Candidate notes: a nanobody against a DUF4430 domain-containing protein from Pontibacter

Target, DUF4430 domain-containing protein (possibly one domain of it): MNKSKSIILALTLAVTALFSFKQYEQAASKETMTVIVSNRGGNMLVNISIAGDSSSFIQKRVKAENEHDYSGALQIIKAHQDKGWQIKNSSYTTSIEPDSDQDYYLYFLLEK

Binder, the starting nanobody: QVQLVESGGGPVEAGGSLRLSCAASGRTFSILNMAWFRQAPGKEREFLSVLALIVNLISIADSVKGRFTMSRDPAKITVYLQMNGLKPEDTAVYYCAALRDGGEVRLSEAEEFDDWGQGTQVTVSS

Here is the predicted structure of the unmutated complex.
């Protein structure tokens, strides 16, 4: 057997194995995203973070006509859905302080 | 105007621990995020962690996850960076930064942050 052909075959198999392992690792893990909308009297702040990517933490202020107008925040959610993200879970919570405005939080867990 | 003062740096042996603190003062009501960065000689500033205050969420850079943790004092605008298992490669000036409302910002990007402390030196001996 030619030594050059054996070396080339071995290197090719090693590169293919490394590439396959990398592709498998990516395919085996689901991408997840958290989107948290904080709302204090219509001051809405959207916090977006992708699991496993600490540099992905994005914060965006969204204009709202009033404290009930979630259209801007929902538009951000929709933009992610258009890129293939699917809402897995959502929840709503509130914080009530005796002498302050009520804070509302919308939590979305998305997967792709 | 916001003033940030880091403390807790200094020399430490490899494998050791340090806890940095950053106290914010001045017009702190406008701060939405606080972060830790570091800069080694000849290198660009490196993101370490950020706390989004309104939603109480912390993100930590993958390079230090498991060794560094960020926390806050619930009573005041003070954040901490607990650094364990320190290595010589962690030698740097550590900076605290604060971000007010920036519209749309990526919280890991140093250029997004409005206010910076003077930095505290951490030196890890081998």
């Amino acid at each position: 057997m030619n030594k050059s052909k054996s070396i080339i075959l071995a290197l090719t198999l090693a590169v293919t194995a490394l590439f396959s392992f990398k592709q498998y690792e990516q395919a085996a893990s689901k991408e997840t995203m958290t989107v948290i909308v904080s709302n204090r009297g219509g001051n809405m702040l959207v916090n977006i973070s992708i699991a496993g990517d600490s540099s992905s933490f994005i914060q965006k202020r969204v204009k709202a006509e009033n404290e009930h107008d979630y259209s801007g925040a929902l538009q951000i959610i929709k933009a992610h859905q258009d890129k293939g993200w699917q809402i897995k879970n959502s929840s709503y919570t509130t914080s009530i302080e005796p002498d302050s405005d009520q804070d509302y939080y919308l939590y979305f867990l998305l997967e792709k | 105007q916001v003033q940030l003062v880091e403390s807790g740096g200094g020399p430490v042996e490899a494998g050791g621990s340090l806890r940095l603190s950053c106290a914010a003062s001045g017009r702190t009501f406008s701060i939405l995020n606080m972060a830790w960065f570091r800069q080694a000689p000849g290198k660009e500033r490196e993101f370490l962690s950020v706390l989004a205050l309104i939603v109480n969420l912390i993100s930590i850079a993958d390079s230090v996850k498991g060794r560094f943790t960020m926390s806050r004092d619930p009573a005041k605008i003070t954040v901490y960076l607990q650094m364990n298992g320190l290595k010589p490669e962690d030698t740097a000036v550590y900076y605290c930064a604060a971000l007010r409302d920036g519209g749309e910002v990526r919280l890991s990007e140093a250029e997004e942050f409005d206010d910076w402390g003077q930095g505290t030196q951490v030196t890890v001996s081998s």

Both chains are numbered sequentially from their first residue, so the nanobody numbers follow no antibody scheme. Structures and binding outcomes alike come from computation, and nothing here was measured.

The site on the target combines strand residues (I36, S38 to R40, N43 to L45, N47, I58 to R61, Y105), a short helical stretch (S54 to S56) and the loop residues G52 and F57. It offers greasy patches at I36, L45, F57 and I58, and positive charge at R40, K60 and R61. In the starting model, binder CDR3 ran along the target through backbone hydrogen bonds from G103 to R61, V105 to Q59 and L107 to F57. Binder CDR2 covered F57 with V50, A52, L57 and S59, while V55 lay against I36, N47 and Y105. N33 in CDR1 hydrogen-bonded to Q59.

Each candidate below was built on the running best, which at first was the starting nanobody.

Candidate 1 carried S59R/R106S. Against the running best, the pair was predicted to leave a much poorer binder, and neither mutation was kept. S59 in CDR2 had touched target F57; R106 in CDR3 had lain against I58 and hydrogen-bonded to the backbone of S55. The model gave no reliable placement for the new side chains. Serine at 106 is probably too short to replace arginine's contacts, though the pair was not separated.

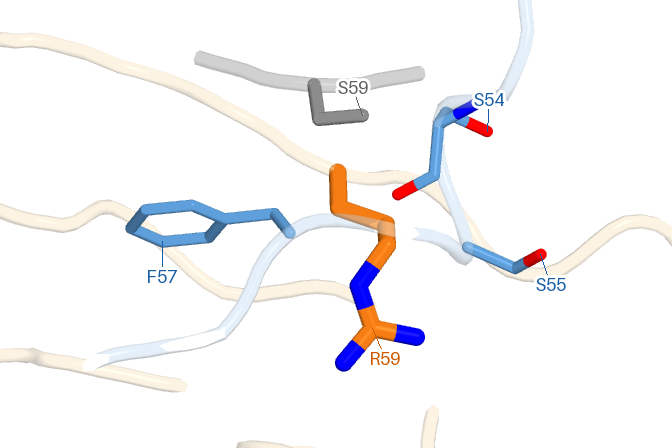
Close-up of S59R, with the old side chain gray, the new one orange and target residues S54, S55 and F57 blue. Here and below, any dashes link polar atoms that lie close in one sampled model; the text counts only contacts that most of the models share.

Candidate 2 carried D101Y/R106F. Following these mutations, the binder was predicted to bind the target far more weakly, so the running best stood. D101 in CDR3 had formed a salt bridge with target R61, and R106 had its contacts with S55 and I58. No dependable pose came back for either replacement. Tyrosine cannot supply the negative charge that faced R61, which may have contributed.

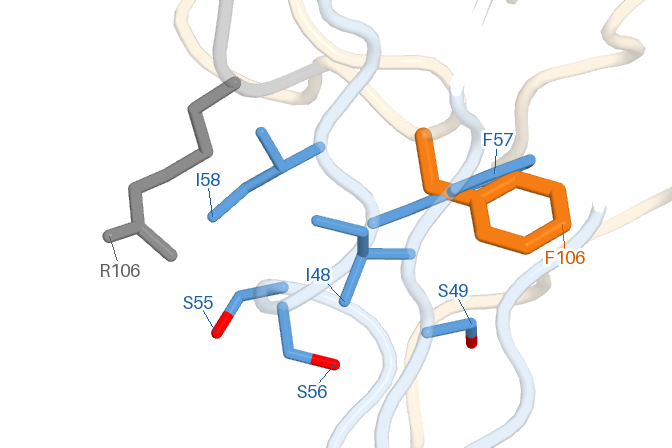
Close-up of R106F laid onto the earlier design's pose, near target residues S55, S56, F57 and I58.

Candidate 3 carried V105A/R106Y. Versus the running best, it was predicted to bind better, and both mutations were carried forward. A105 kept the backbone hydrogen bond to target Q59 but lost valine's side-chain contact there. Y106 gave up the hydrogen bond to the S55 backbone and stayed against I58, where E104 now rested too. The salt bridge from E104 to K60 disappeared. An aromatic ring probably suits greasy I58, but the gain belongs to the pair.

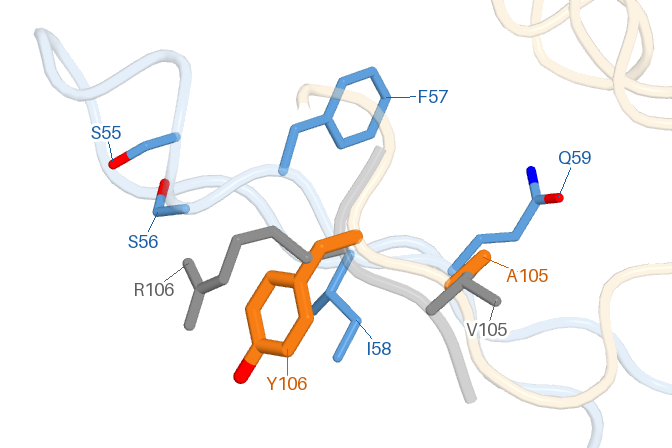
Close-up of R106Y and V105A, with target residues S55, S56, F57, I58 and Q59.

Candidate 4 carried G103N/L107F. Introduced into this binder, the two were a predicted setback for binding, and a large one; neither was kept. G103 and L107 each contributed a backbone hydrogen bond, to target R61 and F57 respectively, and the L107 side chain also covered F57 and Q59. The altered loop could not be placed with confidence. Both replacements are larger, so crowding is a possible cause.

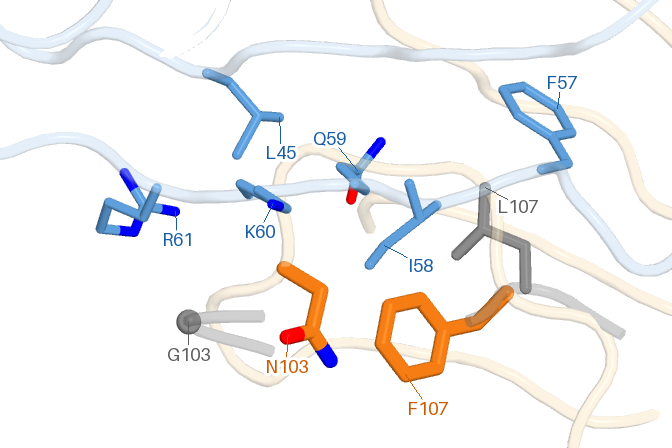
Close-up of L107F and G103N laid onto the earlier design's pose, with target residues F57, Q59, K60 and R61 among those drawn.

Candidate 5 carried V55I/E104K. Put simply, the model expected this binder to stick to the target much less tightly, and the running best was unchanged. V55 in CDR2 had filled a spot beside target I36, N47 and Y105, while E104 lay against I58 and K60. Neither new contact set could be trusted. Lysine at 104 would set positive charge against K60, a likelier problem than the modest step from valine to isoleucine.

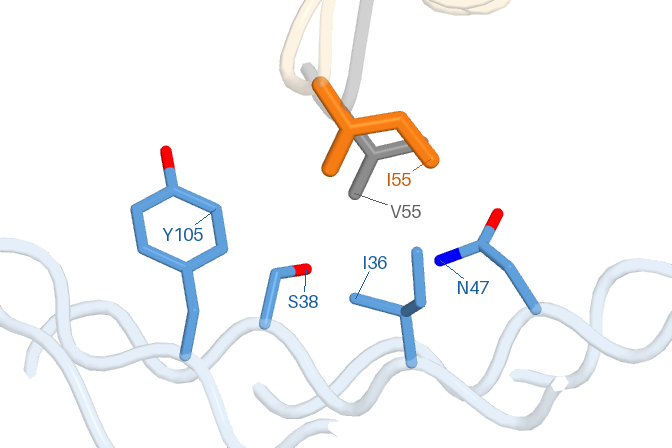
Close-up of V55I laid onto the earlier design's pose, beside target residues I36, S38, N47 and Y105.

Candidate 6 carried L57R/G103S. Here the pair was predicted to lower binding sharply, and it was dropped. L57 in CDR2 had lain against target I36 and F57, both hydrophobic; G103 had paired with R61 through its backbone. The new interface was left unresolved. A charged arginine is a poor match for that greasy surface, which may account for part of the loss.

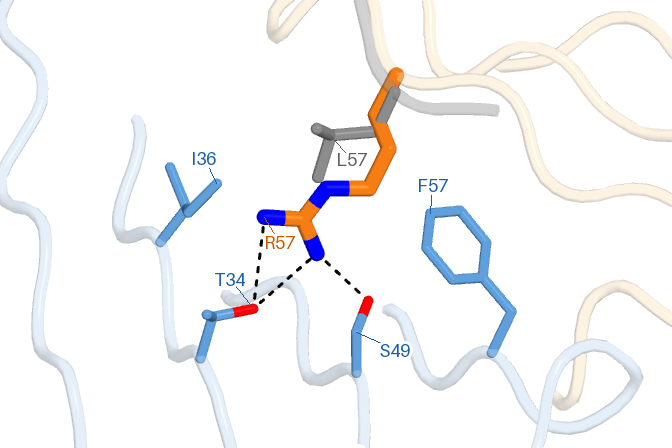
Close-up of L57R, with target residues T34, I36, S49 and F57.

Candidate 7 carried S59K/L107F/S108T. Against the running best, the trio was predicted to leave a much poorer binder, and none of it was kept. S59 and L107 had both contacted target F57, whereas S108 made only slight contact with S54, S55 and F57. The model lost its grip on how the binder sits. All three new side chains are larger, so crowding around F57 is plausible, but no single change can be blamed.

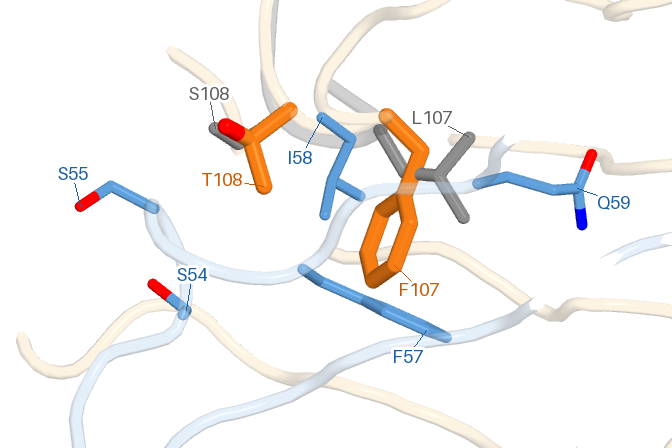
Close-up of L107F and S108T laid onto the earlier design's pose, near target residues S54, S55, F57, I58 and Q59.

Candidate 8 carried A105G/Y106W. Following this pair, the binder was predicted to bind the target far more weakly, and the running best stayed in place. A105 had held its backbone hydrogen bond to target Q59, with Y106 against I58. Neither contact could be assigned in the new model. Tryptophan is bulkier than tyrosine and may not fit the same space, although glycine's part remains unknown.

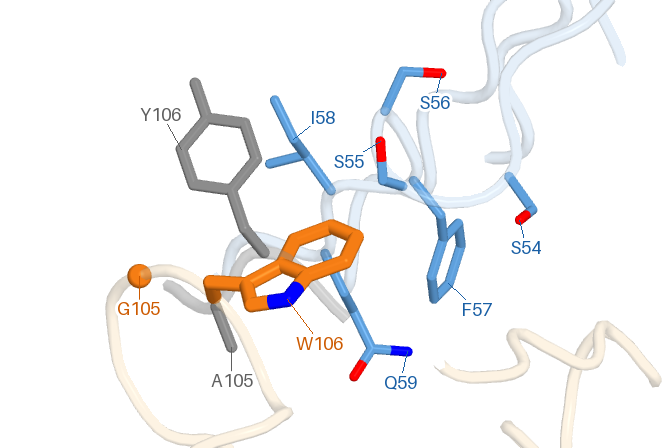
Close-up of Y106W and A105G, with target residues S55, S56, F57, I58 and Q59 among those drawn.

Candidate 9 carried S59W/A105Y. Versus the running best, it was predicted to bind far worse, and both mutations were discarded. Small S59 had touched target F57, and small A105 had paired with Q59 through its backbone. No firm arrangement emerged for either aromatic residue. Both substitutions add considerable bulk where small side chains had been accommodated, which is a reasonable suspicion rather than a demonstrated cause.

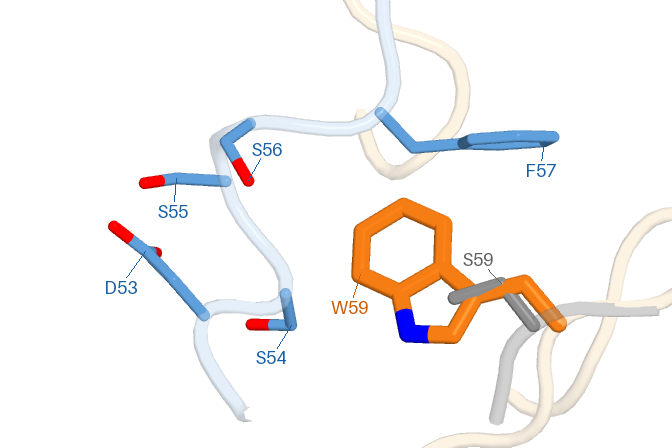
Close-up of S59W, with target residues D53, S54, S55, S56 and F57.

Candidate 10 carried V55N/S59H/E104H. Introduced into this binder, the three were a severe predicted setback for binding, so none went forward. V55 had lain against target I36, N47 and Y105, S59 against F57, and E104 against I58 and K60. The resulting pose was too uncertain to read. Asparagine is polar and probably a weaker partner for I36 than valine, but the other two changes may matter as much.

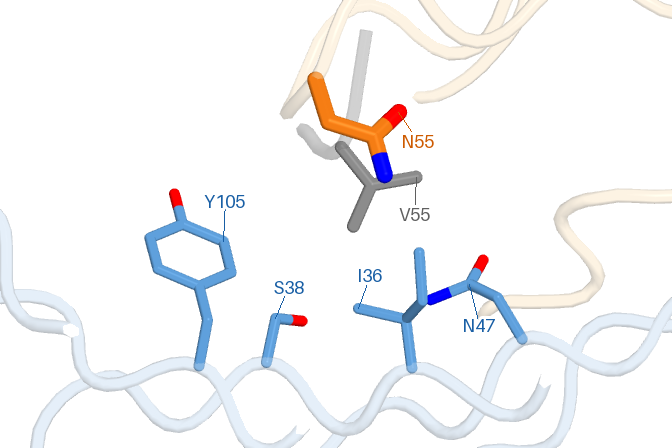
Close-up of V55N laid onto the earlier design's pose, beside target residues I36, S38, N47 and Y105.

Candidate 11 carried I54R/A105V. Put simply, the model expected this binder to stick to the target more tightly, and both mutations joined the running best. I54 in CDR2 had touched target Y105 and hydrogen-bonded to it through its backbone. R54 kept that backbone bond and added side-chain hydrogen bonds to S38 and N43, plus contact with S38, R40 and L45. V105 still paired with Q59. The new polar contacts probably outweighed the like charges of nearby R40 and R61.

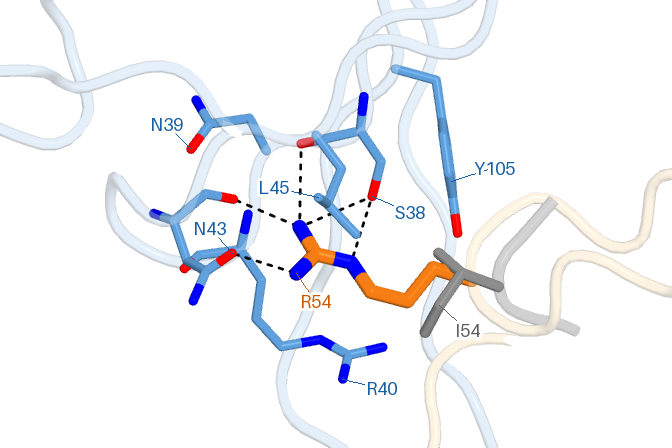
Close-up of I54R, with target residues S38, N39, R40, N43, L45 and Y105.

Candidate 12 carried L32F/L57K. Here the pair was predicted to lower binding by a wide margin, and the running best was retained. L32 in CDR1 had rested on target L45, and L57 on F57. The predicted complex no longer held a clear shape. Lysine would bring a charge to the greasy face of F57, a plausible source of trouble; what F32 did cannot be told from this combination.

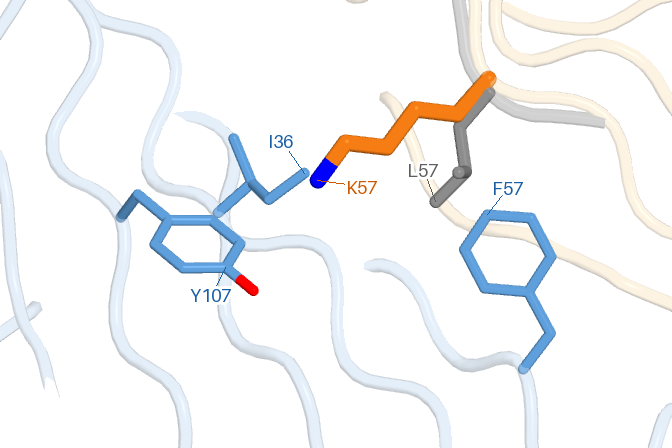
Close-up of L57K laid onto the earlier design's pose, with target residues I36, F57 and Y107.

Candidate 13 carried R54P/Y106R. Against the running best, this pair was predicted to leave a much poorer binder, and it was rejected. R54 had hydrogen-bonded to target S38 and N43, and Y106 had lain against S56 and I58. Neither replacement could be located reliably. Proline's side chain cannot form hydrogen bonds, so the loss of R54's polar contacts is a likely factor.

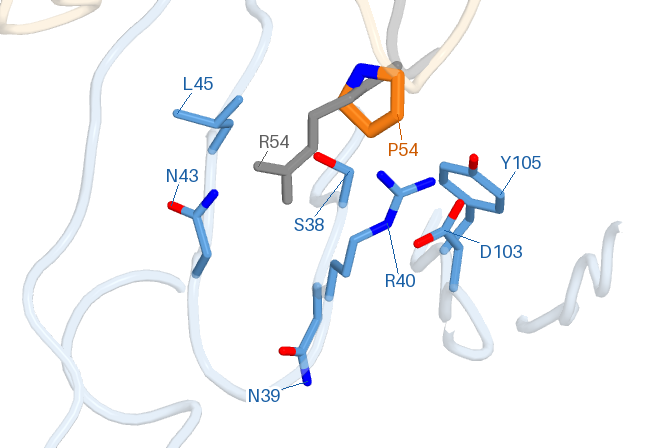
Close-up of R54P, with target residues S38, R40, N43, L45, D103 and Y105 among those drawn.

Candidate 14 carried G103W/V105L. Following these mutations, the binder was predicted to bind the target far more weakly, and they were not kept. This time the pose remained readable. Both positions held their backbone hydrogen bonds, to target R61 and Q59, and W103 added contact with R61, V62 and K63. S108 gained a hydrogen bond to the S55 backbone, while E104 lost I58. These contacts do not explain so large a drop.

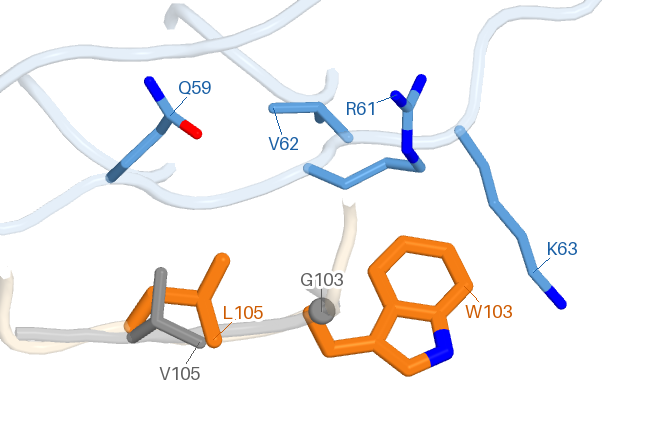
Close-up of G103W and V105L, with target residues Q59, R61, V62 and K63.

Candidate 15 carried L32F/G102F/V105A. Versus the running best, it was predicted to bind better, and all three mutations were carried forward. F32 kept target L45 and added R61. G102 had made no steady contact, whereas F102 reached L45, Q59 and R61. A105 preserved the backbone bond to Q59. The salt bridge from D101 to R61 was lost, as was the close approach of R54 to R61. The added aromatic surface over L45 probably helped, though the three were not tested apart.

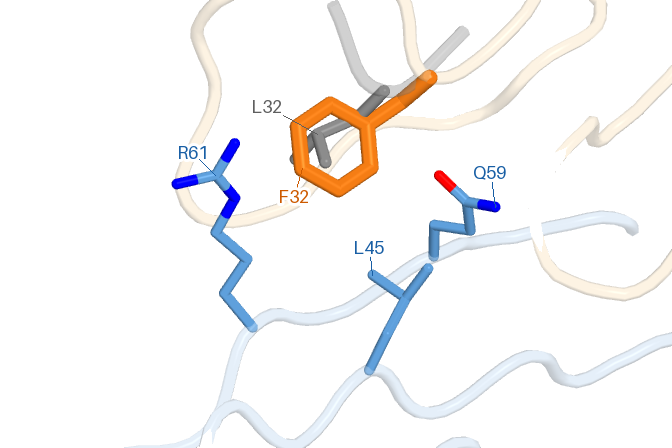
Close-up of L32F, with target residues L45, Q59 and R61.

Candidate 16 carried R54K/L57F/S108W. Introduced into this binder, the trio was a large predicted setback for binding, and the running best stood. R54 had its hydrogen bonds to target S38 and N43, L57 lay against F57, and S108 made only light contact near S54 and S55. No trustworthy pose followed. The first two changes conserve charge or greasiness, so tryptophan's bulk at 108 is a suspect, but only that.

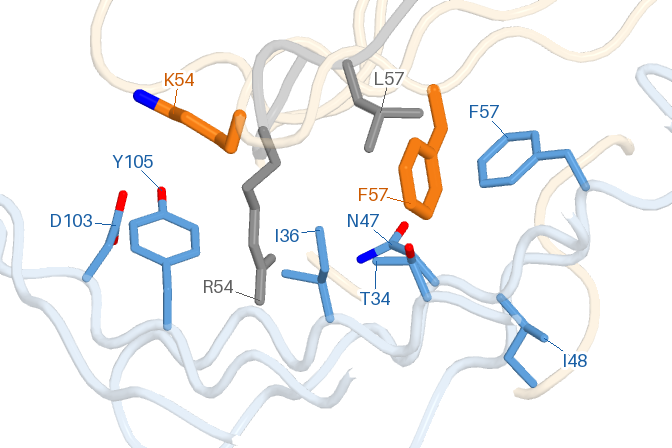
Close-up of R54K and L57F, with target residues I36, N47, F57, D103 and Y105 among those drawn.

Candidate 17 carried R54E/S59G/F102W. Put simply, the model expected this binder to stick to the target much less tightly, and nothing was kept. R54 had bonded to target S38 and N43, S59 had touched F57, and F102 had covered L45, Q59 and R61. The replacements had no settled positions. Glutamate reverses the charge beside R40, yet that was evidently not enough; it is also shorter, and may not recover arginine's contacts.

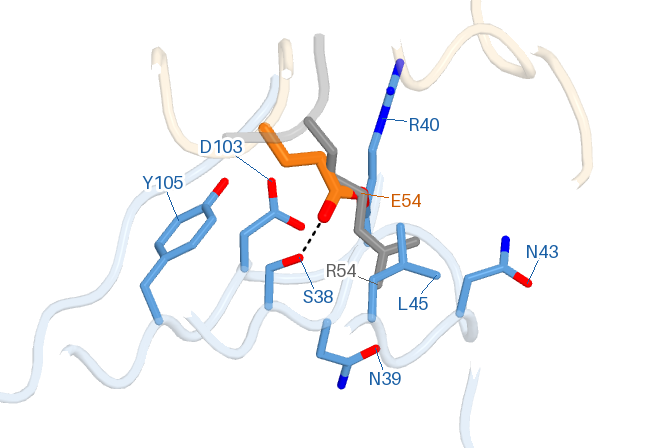
Close-up of R54E, with target residues S38, N39, R40, N43, L45 and Y105 among those drawn.

The overall best was therefore candidate 15, which carries L32F/I54R/G102F/V105A/R106Y relative to the start and is predicted to bind far better than it.

Binder, the final nanobody: QVQLVESGGGPVEAGGSLRLSCAASGRTFSIFNMAWFRQAPGKEREFLSVLALRVNLISIADSVKGRFTMSRDPAKITVYLQMNGLKPEDTAVYYCAALRDFGEAYLSEAEEFDDWGQGTQVTVSS

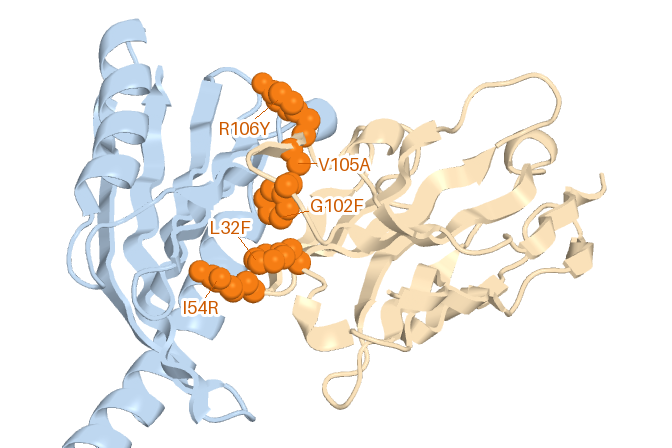
The whole final complex, target pale blue and binder pale orange, with the side chains that differ from the start as orange spheres.

Taken together, the predictions favor a binder that keeps its CDR3 backbone bonds to target F57, Q59 and R61. Position 105 accepted alanine or valine in improved designs; glycine, tyrosine and leucine appeared only in poorer ones. G103 and L107 are best left alone, since every combination altering them fell sharply. Position 106 favors tyrosine against I58.

In CDR2, the predictions favor arginine at 54 for S38 and N43, with proline, lysine and glutamate all found in failed combinations. They also favor hydrophobic V55 beside I36, leucine at 57 and small serine at 59 against F57. Phenylalanine at 32 and 102 suits the area around L45 and R61, although F32 also appeared in a failed pair with L57K.

What to avoid is charge against F57, positive charge at 104 near K60, and added bulk around 59 and 108. Most of these cautions come from mutations made together, so they are leads to test singly rather than settled rules.